# Tuning a nanobody against iron-regulated protein A

The target, iron-regulated protein A (IrpA) from *Synechococcus elongatus*: LITNQTIQGFVDQVVVPSYVSVAAGATQLEQALQTYQQAPTAANLEAARQAWRVARDRWEQTECFAFGPADSEGFDGAMDTWPIDRQGLKTAAAQPVEQREDSRKGFHAIEELLFAATEPTLSDRQHLVILATDLTKQAQGLVTRWQQASDQPAYRSVLLSAGSTDSAYPTLNAAGTEIVQGLVDSLSEVASEKIGGPLETQEPDRFESFVSRNTLSDLRNNWTGAWNVYRGQRSDGVAAGSLQQRLQQQHPVIAQQLDQQFATARQALWAIPEPIETNLASPRGKVAVLTAQTAIAAVSDTLERQVLPLVQ

The starting binder, a 124-residue nanobody: EVQLVESGGGLVQPGGSLRLSCAASGFTFSYYAMGWFRQAPGQEREFVALISRWGGSTDYSDSAKGRFTISRDNAKNTVYLQMNSLKPEDTGVYFCAAKRGYSYYPTPASYDYWGQGTQVTVSS

Predicted complex (target, then binder):
Amino acid sequence: LITNQTIQGFVDQVVVPSYVSVAAGATQLEQALQTYQQAPTAANLEAARQAWRVARDRWEQTECFAFGPADSEGFDGAMDTWPIDRQGLKTAAAQPVEQREDSRKGFHAIEELLFAATEPTLSDRQHLVILATDLTKQAQGLVTRWQQASDQPAYRSVLLSAGSTDSAYPTLNAAGTEIVQGLVDSLSEVASEKIGGPLETQEPDRFESFVSRNTLSDLRNNWTGAWNVYRGQRSDGVAAGSLQQRLQQQHPVIAQQLDQQFATARQALWAIPEPIETNLASPRGKVAVLTAQTAIAAVSDTLERQVLPLVQ
Amino acid sequence: EVQLVESGGGLVQPGGSLRLSCAASGFTFSYYAMGWFRQAPGQEREFVALISRWGGSTDYSDSAKGRFTISRDNAKNTVYLQMNSLKPEDTGVYFCAAKRGYSYYPTPASYDYWGQGTQVTVSS
């Protein structure tokens, strides 16, 4: 099922461009926050908030491949730890950001200072620039770890050398398992924890991006990231050698089922009224959220029960 | 068959140290985040520490922070909890737990597999 072309497409058409896109978004957020600090107008605040949402969108499309350096070198923790330490964040401005606990930096620390109040204070505006500079450094560092060798090989090279004695992936199927497992785990987490937790408890502040009301966008971007990995590219169409194409060739019934399930999940996610945080309580909102939960779980279940065995 | 087997528990005086180990088998260890939980008699299991699949991210309960260190060795399929400056309040059965995926949540319901536990007793 998995070929060298499959792995190369995954890395070069999805992963690396996605992390480059995140770094660009983080840079734009940093610039918007610098502008807001220097000229704290309502227009510049809104531009900074939109820059955060754009960077967040791009980051959330990387959820299903958060293995390797993102984990082992602490980038995911530094960029995306939630919940944050709100009290510690208020006093942390004197602490060098690179030495802070993950709960005092990253996307959600920026979210708190940028969205929780109607308008950030002078101190908040100064702190936001510090946090965004660090976010940019982390996002650029993750790109570097995938593309460039140092005291460790570029992670691109680790994956592209799957099947050699020098790779963490001793076979093509080992790399394939990592790719498919990432899809399963990301989509299962969306259904069971990101949607399921707030739905079960009826506590809107259990939604990860409650402060900015951005959770529905996060979920839609998690779907988009998984869809891009499945198709082997970020643009429309199906990439040659992609998981989708290989399944169409070798297991067409499974491929047809997955294609339909991805489409059903997208339709359900995009039918949820915005914002999910305030619409969860309404009968129509609950039905929409439950429908999306079920549809996403179905994708994950098919990947786990029918696709994962084919790469193991 | 999935197994998580804890060891290293025992009786120790306040201020002492213990190192717990948890040996895993029956699943691909590197796909799982690992956690330690503890349970005193008559209490719910409470979160102590967790570590991400590859060890790059850790989290601790307020009571463990600064005193306990979680680590893992994926080549040996083992997770560790180094416990220093032990207090009588740390007494309980310590459980190793495994959760597949990228999210790390400190609730017991999120974990897929559990060990049988090892007793830690801190008394003067």

The site was a largely acidic surface of helices and loops. The binder's CDR2 hydrogen-bonded to target Asp71, while its CDR3 met target Asp185, Glu189, Glu193 and Glu304 and a nonpolar patch around Phe67.

All structures and binding effects here came from computation rather than experiment. Residues are numbered sequentially along each chain, not by an antibody scheme. Each trial was built on, and compared with, the best design so far, called the parent.

## 1. R100H + Y102I

With R100H + Y102I, predicted binding was far weaker. In the parent's CDR3, Arg100 formed salt bridges with target Asp185 and Glu304, and Tyr102 lay against the target's Cys64, Ala66 and Phe67. The variant could not be placed reliably. Mostly neutral histidine probably sacrificed charge pairing, and isoleucine the broad aromatic surface, but their effects were not separated.

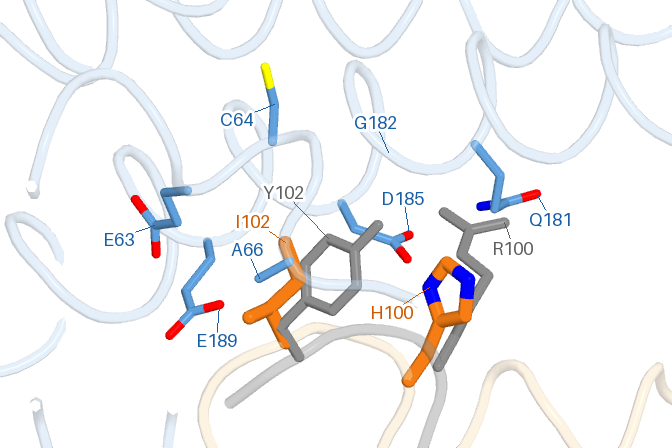
R100H and Y102I near target Cys64, Ala66 and Asp185, with old side chains gray, new ones orange and target residues blue. Here and below, any dashes link polar atoms that lie close in one sampled model; the text follows the consensus of the predictions, so the two can differ.

## 2. W54Y + Y102K

W54Y + Y102K weakened predicted binding. The parent's Trp54, in CDR2, rested on target Gly68, Asp71 and Ser72, but the variant's binding position was too uncertain to assign contacts. Tyrosine kept a ring at position 54, so the likelier problem was putting a charge where binder Tyr102 had covered a nonpolar patch.

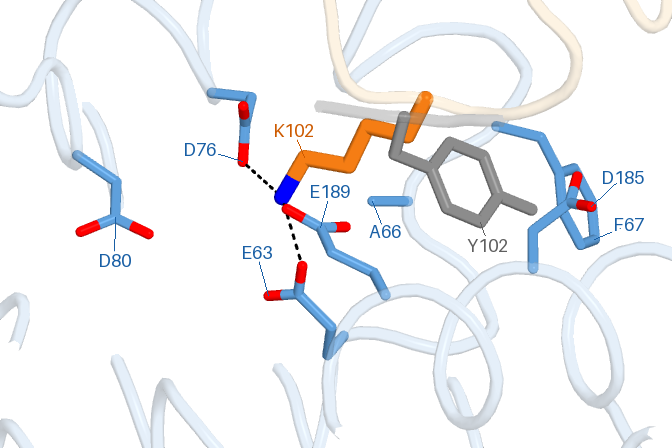
Y102K among target Ala66, Phe67, Asp76 and Asp185.

## 3. W54S + S103K + P108S

Predicted binding was essentially unchanged by W54S + S103K + P108S. Binder Ser54 traded some of tryptophan's packing for additional hydrogen bonds to target Asp71 and Ser72. In CDR3, Lys103 gave up serine's hydrogen bond to target Glu189 and paired with target Asp80 and Glu208, but also approached the target's positive Arg56. Binder position 108 made no lasting contact. Gains and losses may have cancelled, and the parent was kept.

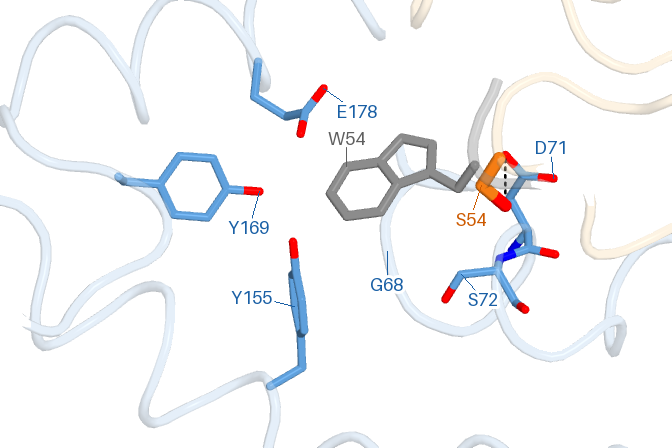
W54S beside target Gly68, Asp71 and Ser72.

## 4. L50R + W54Y + S103K

L50R + W54Y + S103K gave stronger predicted binding and became the parent. Binder Lys103 formed a salt bridge with target Asp80, while Tyr54 preserved the backbone hydrogen bond to target Asp71 and much of the old packing. Arg50, in CDR2, had no persistent partner, like the leucine before it. Extra positive charge plausibly suited the acidic site, although no single substitution could be credited.

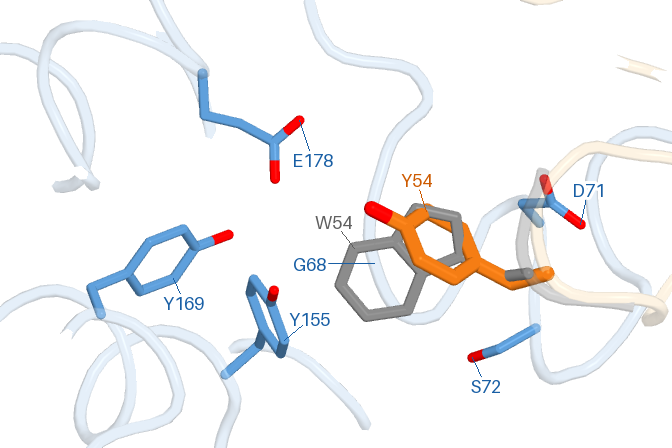
W54Y beside target Gly68, Asp71 and Ser72.

## 5. T28I + R50L

Predicted binding became weaker with T28I + R50L. Neither binder position, 28 in CDR1 or 50 in CDR2, consistently touched the target before or after, so direct contacts did not explain the result. Losing arginine's longer-range attraction to the acidic surface was one possibility.

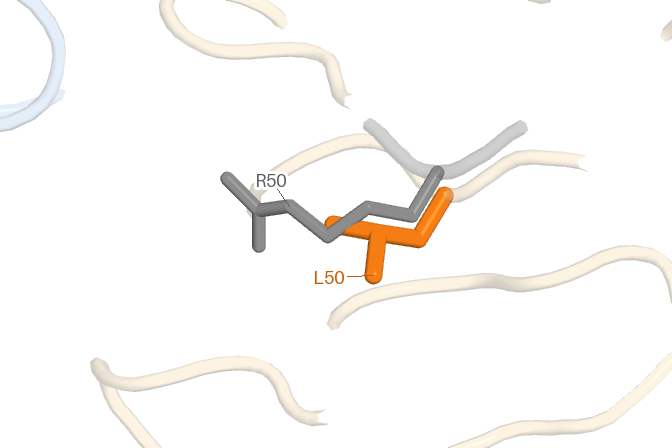
R50L, with no target residue near enough to be drawn.

## 6. R50L + S57K + T107E

R50L + S57K + T107E made predicted binding far weaker. Of these binder positions, only Ser57 in CDR2 had even grazed the target, near Gly77 and Thr81, and the variant yielded no trustworthy arrangement. Lysine may have crowded that spot, while removing an arginine and adding a glutamate to CDR3 could have worsened the charge match.

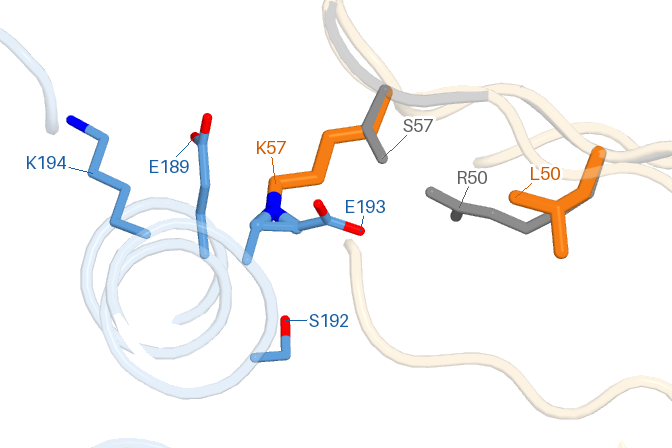
S57K and R50L, with the parent overlaid on the variant's pose, near target Glu189, Ser192, Glu193 and Lys194.

## 7. Y54R

Y54R left predicted binding about the same and was not adopted. Binder Arg54 kept tyrosine's contacts with target Asp71 and Ser72 and added a salt bridge to target Glu178. Its binder neighbour Arg53, however, lost its own bridge to that glutamate. The new interaction seemed to replace an existing one, a reason to inspect the neighbours of any substitution.

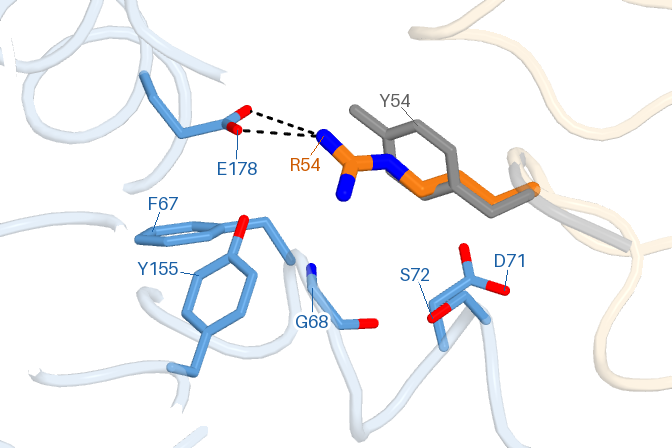
Y54R near target Asp71, Ser72 and Glu178.

## 8. R50L + S57H

For R50L + S57H, predicted binding was slightly weaker. Binder His57 settled against target Gly77, Thr81 and Asp102, which serine had only brushed, and hydrogen-bonded to the last two. These added contacts did not account for the decline. They may have partly offset a cost of removing binder Arg50.

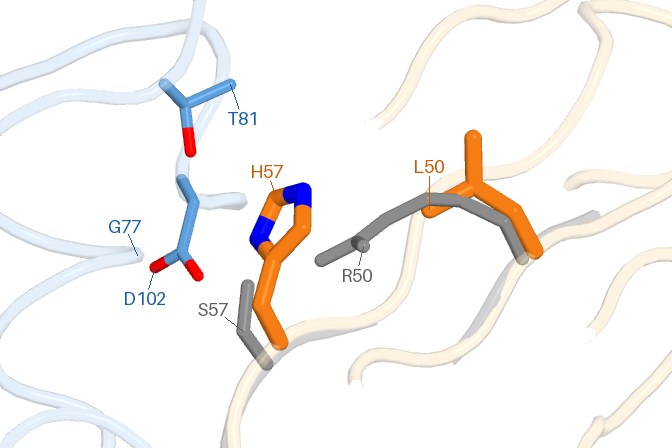
S57H and R50L with target Gly77, Thr81 and Asp102.

## 9. Y104W + T107Y

Predicted binding was far stronger with Y104W + T107Y, and both CDR3 substitutions entered the parent. Binder Trp104 pressed against target Gly77, whereas tyrosine had only skimmed target Trp82. Binder Tyr107 reached target Trp82 and Arg206, where threonine had made no stable contact. An aromatic ring can pack well against both tryptophan and arginine's flat end group, so newly buried surface was a likely explanation.

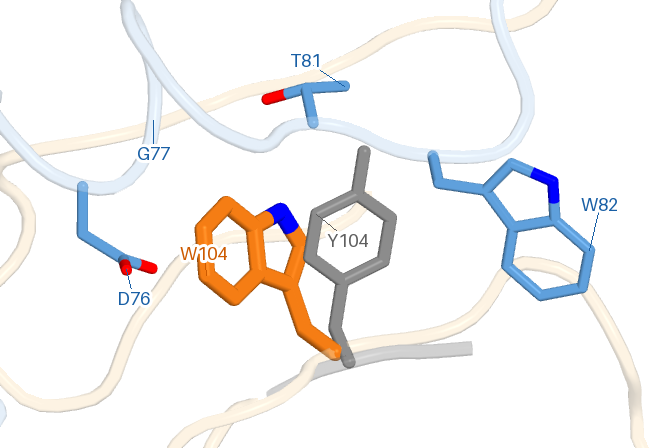
Y104W near target Asp76, Gly77, Thr81 and Trp82.

## 10. Y107W

Y107W made no appreciable difference to predicted binding. Binder Trp107 retained the contacts with target Trp82 and Arg206 and extended to target Pro83. Either aromatic residue apparently covered the useful surface, and tyrosine stayed in the parent.

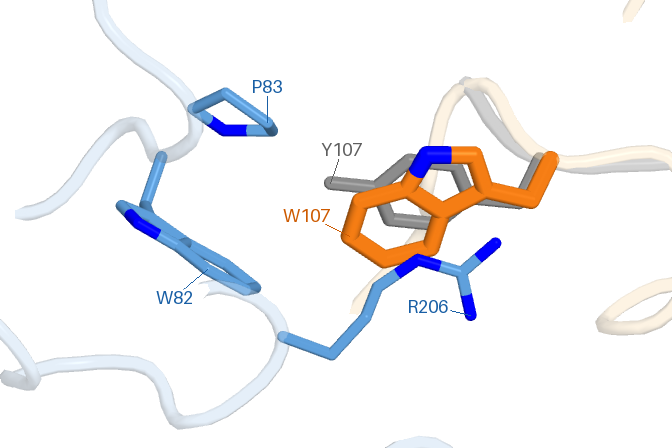
Y107W beside target Trp82, Pro83 and Arg206.

## 11. R50L + Y54S + W104Y

R50L + Y54S + W104Y slightly weakened predicted binding. In this parent, binder Arg50 hydrogen-bonded to the backbone of target Trp82, which leucine's side chain could not do. Binder Tyr104 lost the packing against target Gly77. Ser54 added hydrogen bonds to target Asp71 and Ser72, but binder Arg53 and Gly56 lost their backbone bonds to Asp71. The small decline could not be assigned to one change.

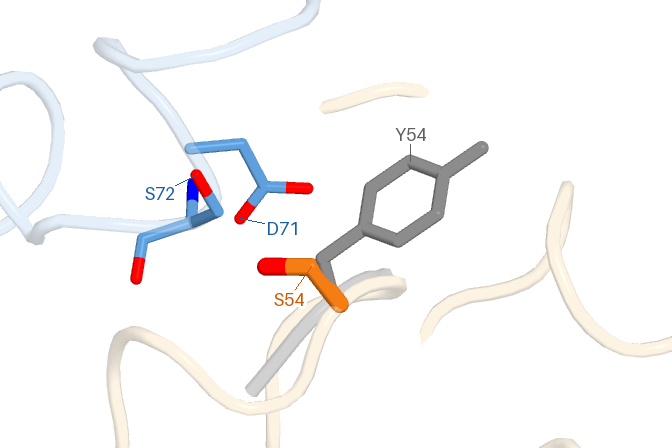
Y54S beside target Asp71 and Ser72.

## 12. Y31W + Y54S

Predicted binding held roughly level with Y31W + Y54S, so the parent remained. In CDR1, Trp31 spread across target Thr177, Glu178 and Gln181, where tyrosine had reached only Gln181. Binder Ser54 again gained hydrogen bonds as its neighbours lost theirs, and Arg50 let go of target Trp82. The rearrangement appeared to bring no net benefit.

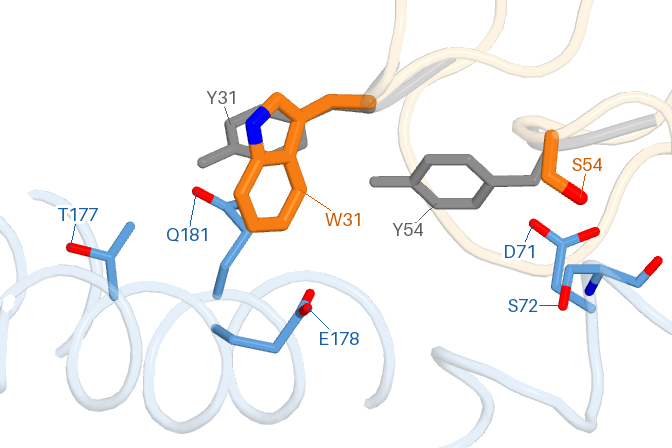
Y54S and Y31W with target Asp71, Ser72, Thr177, Glu178 and Gln181.

## 13. Y31W

On its own, Y31W left predicted binding much as it was, and the parent was retained. Binder Trp31 again added target Thr177 and Glu178 to the existing Gln181 contact. Covering more of this polar stretch of helix was evidently not enough by itself.

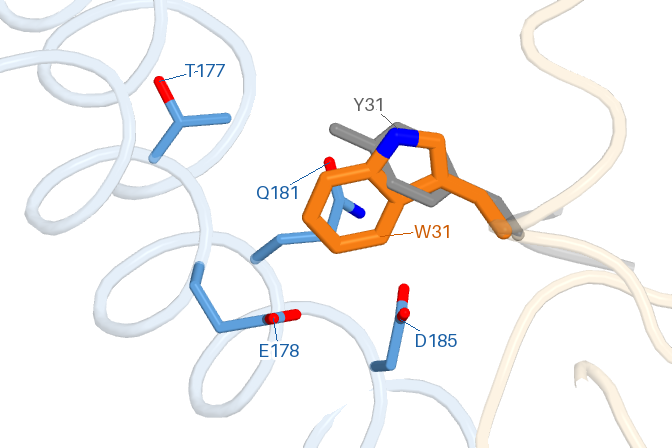
Y31W near target Thr177, Glu178, Gln181 and Asp185.

## 14. S30D + Y31W + Y54S + W104Y

S30D + Y31W + Y54S + W104Y produced slightly stronger predicted binding, and all four were carried forward. Binder Trp31 and Ser54 made the same contacts as in trial 12, Tyr104 merely grazed target Thr81, and position 30 in CDR1 had no regular partner as serine or aspartate. The contacts offered no clear cause for the small gain. That binder Trp104 could be given up suggested that Tyr107 had mattered more in trial 9.

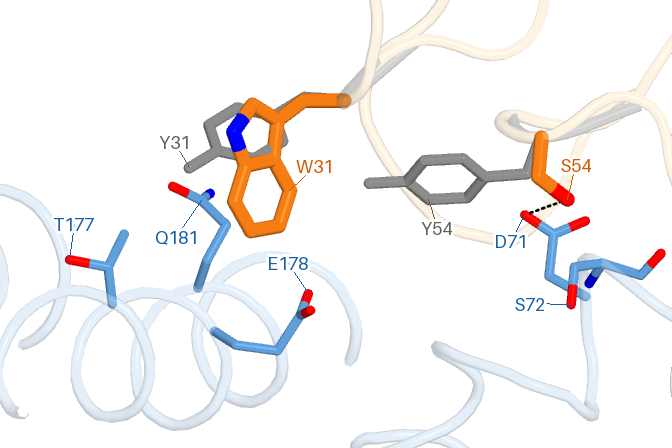
Y54S and Y31W near target Asp71, Ser72, Thr177, Glu178 and Gln181.

## 15. W31Y + R50L + S54R

Weaker predicted binding followed W31Y + R50L + S54R. Binder Tyr31 touched only target Gln181, and Leu50 lacked the hydrogen bond to target Trp82. Binder Arg54 exchanged serine's extra hydrogen bonds for a salt bridge to target Glu178, while Lys103 lost its bridge to target Asp76. Since similar changes at positions 31 and 54 had been neutral, the loss of Arg50 was the leading suspect.

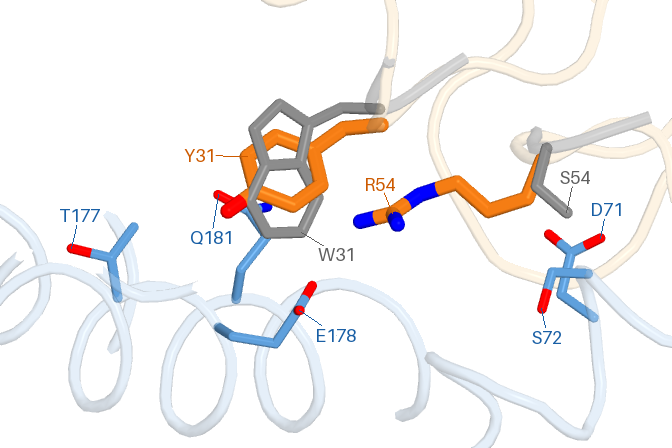
S54R and W31Y with target Asp71, Ser72, Thr177, Glu178 and Gln181.

## The resulting design

The best design came from trial 14: EVQLVESGGGLVQPGGSLRLSCAASGFTFDWYAMGWFRQAPGQEREFVARISRSGGSTDYSDSAKGRFTISRDNAKNTVYLQMNSLKPEDTGVYFCAAKRGYKYYPYPASYDYWGQGTQVTVSS

It differed from the start by S30D + Y31W + L50R + W54S + S103K + T107Y. Its predicted binding was far stronger than the starting nanobody's, and its interface was modelled with confidence.

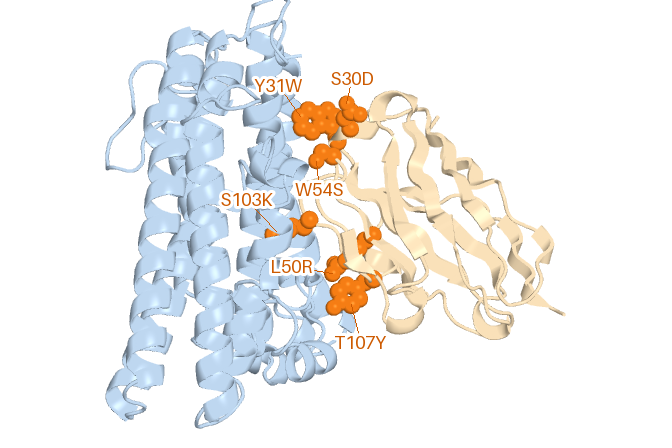
The final complex, with the target pale blue, the binder pale orange and side chains that differ from the start as orange spheres.

## What this target wants from a binder

The predictions favored a CDR3 combining positive charges with aromatic rings. In the final model, binder Lys99 paired with target Glu189, Arg100 with target Asp185 and Glu304, and Lys103 with target Asp76 and Asp80. Binder Tyr102 covered the target's Phe67 patch, while Tyr105 and Tyr107 lay against target Trp82. Tryptophan served about equally well at position 107.

In CDR2, the predictions favored hydrogen bonding to target Asp71 and arginine at binder position 50. Every return to leucine there came with weaker predicted binding, although that substitution was never tested alone. Binder position 54 tolerated aromatic residues, serine or arginine, with the backbone bond to Asp71 preserved, and position 31 accepted tyrosine or tryptophan.

On the evidence of combined substitutions, the predictions argued against replacing binder Arg50, Arg100 or Tyr102, and against introducing Lys57 together with Glu107. They also gave little reason to prefer a larger side chain simply because it touched more of the target.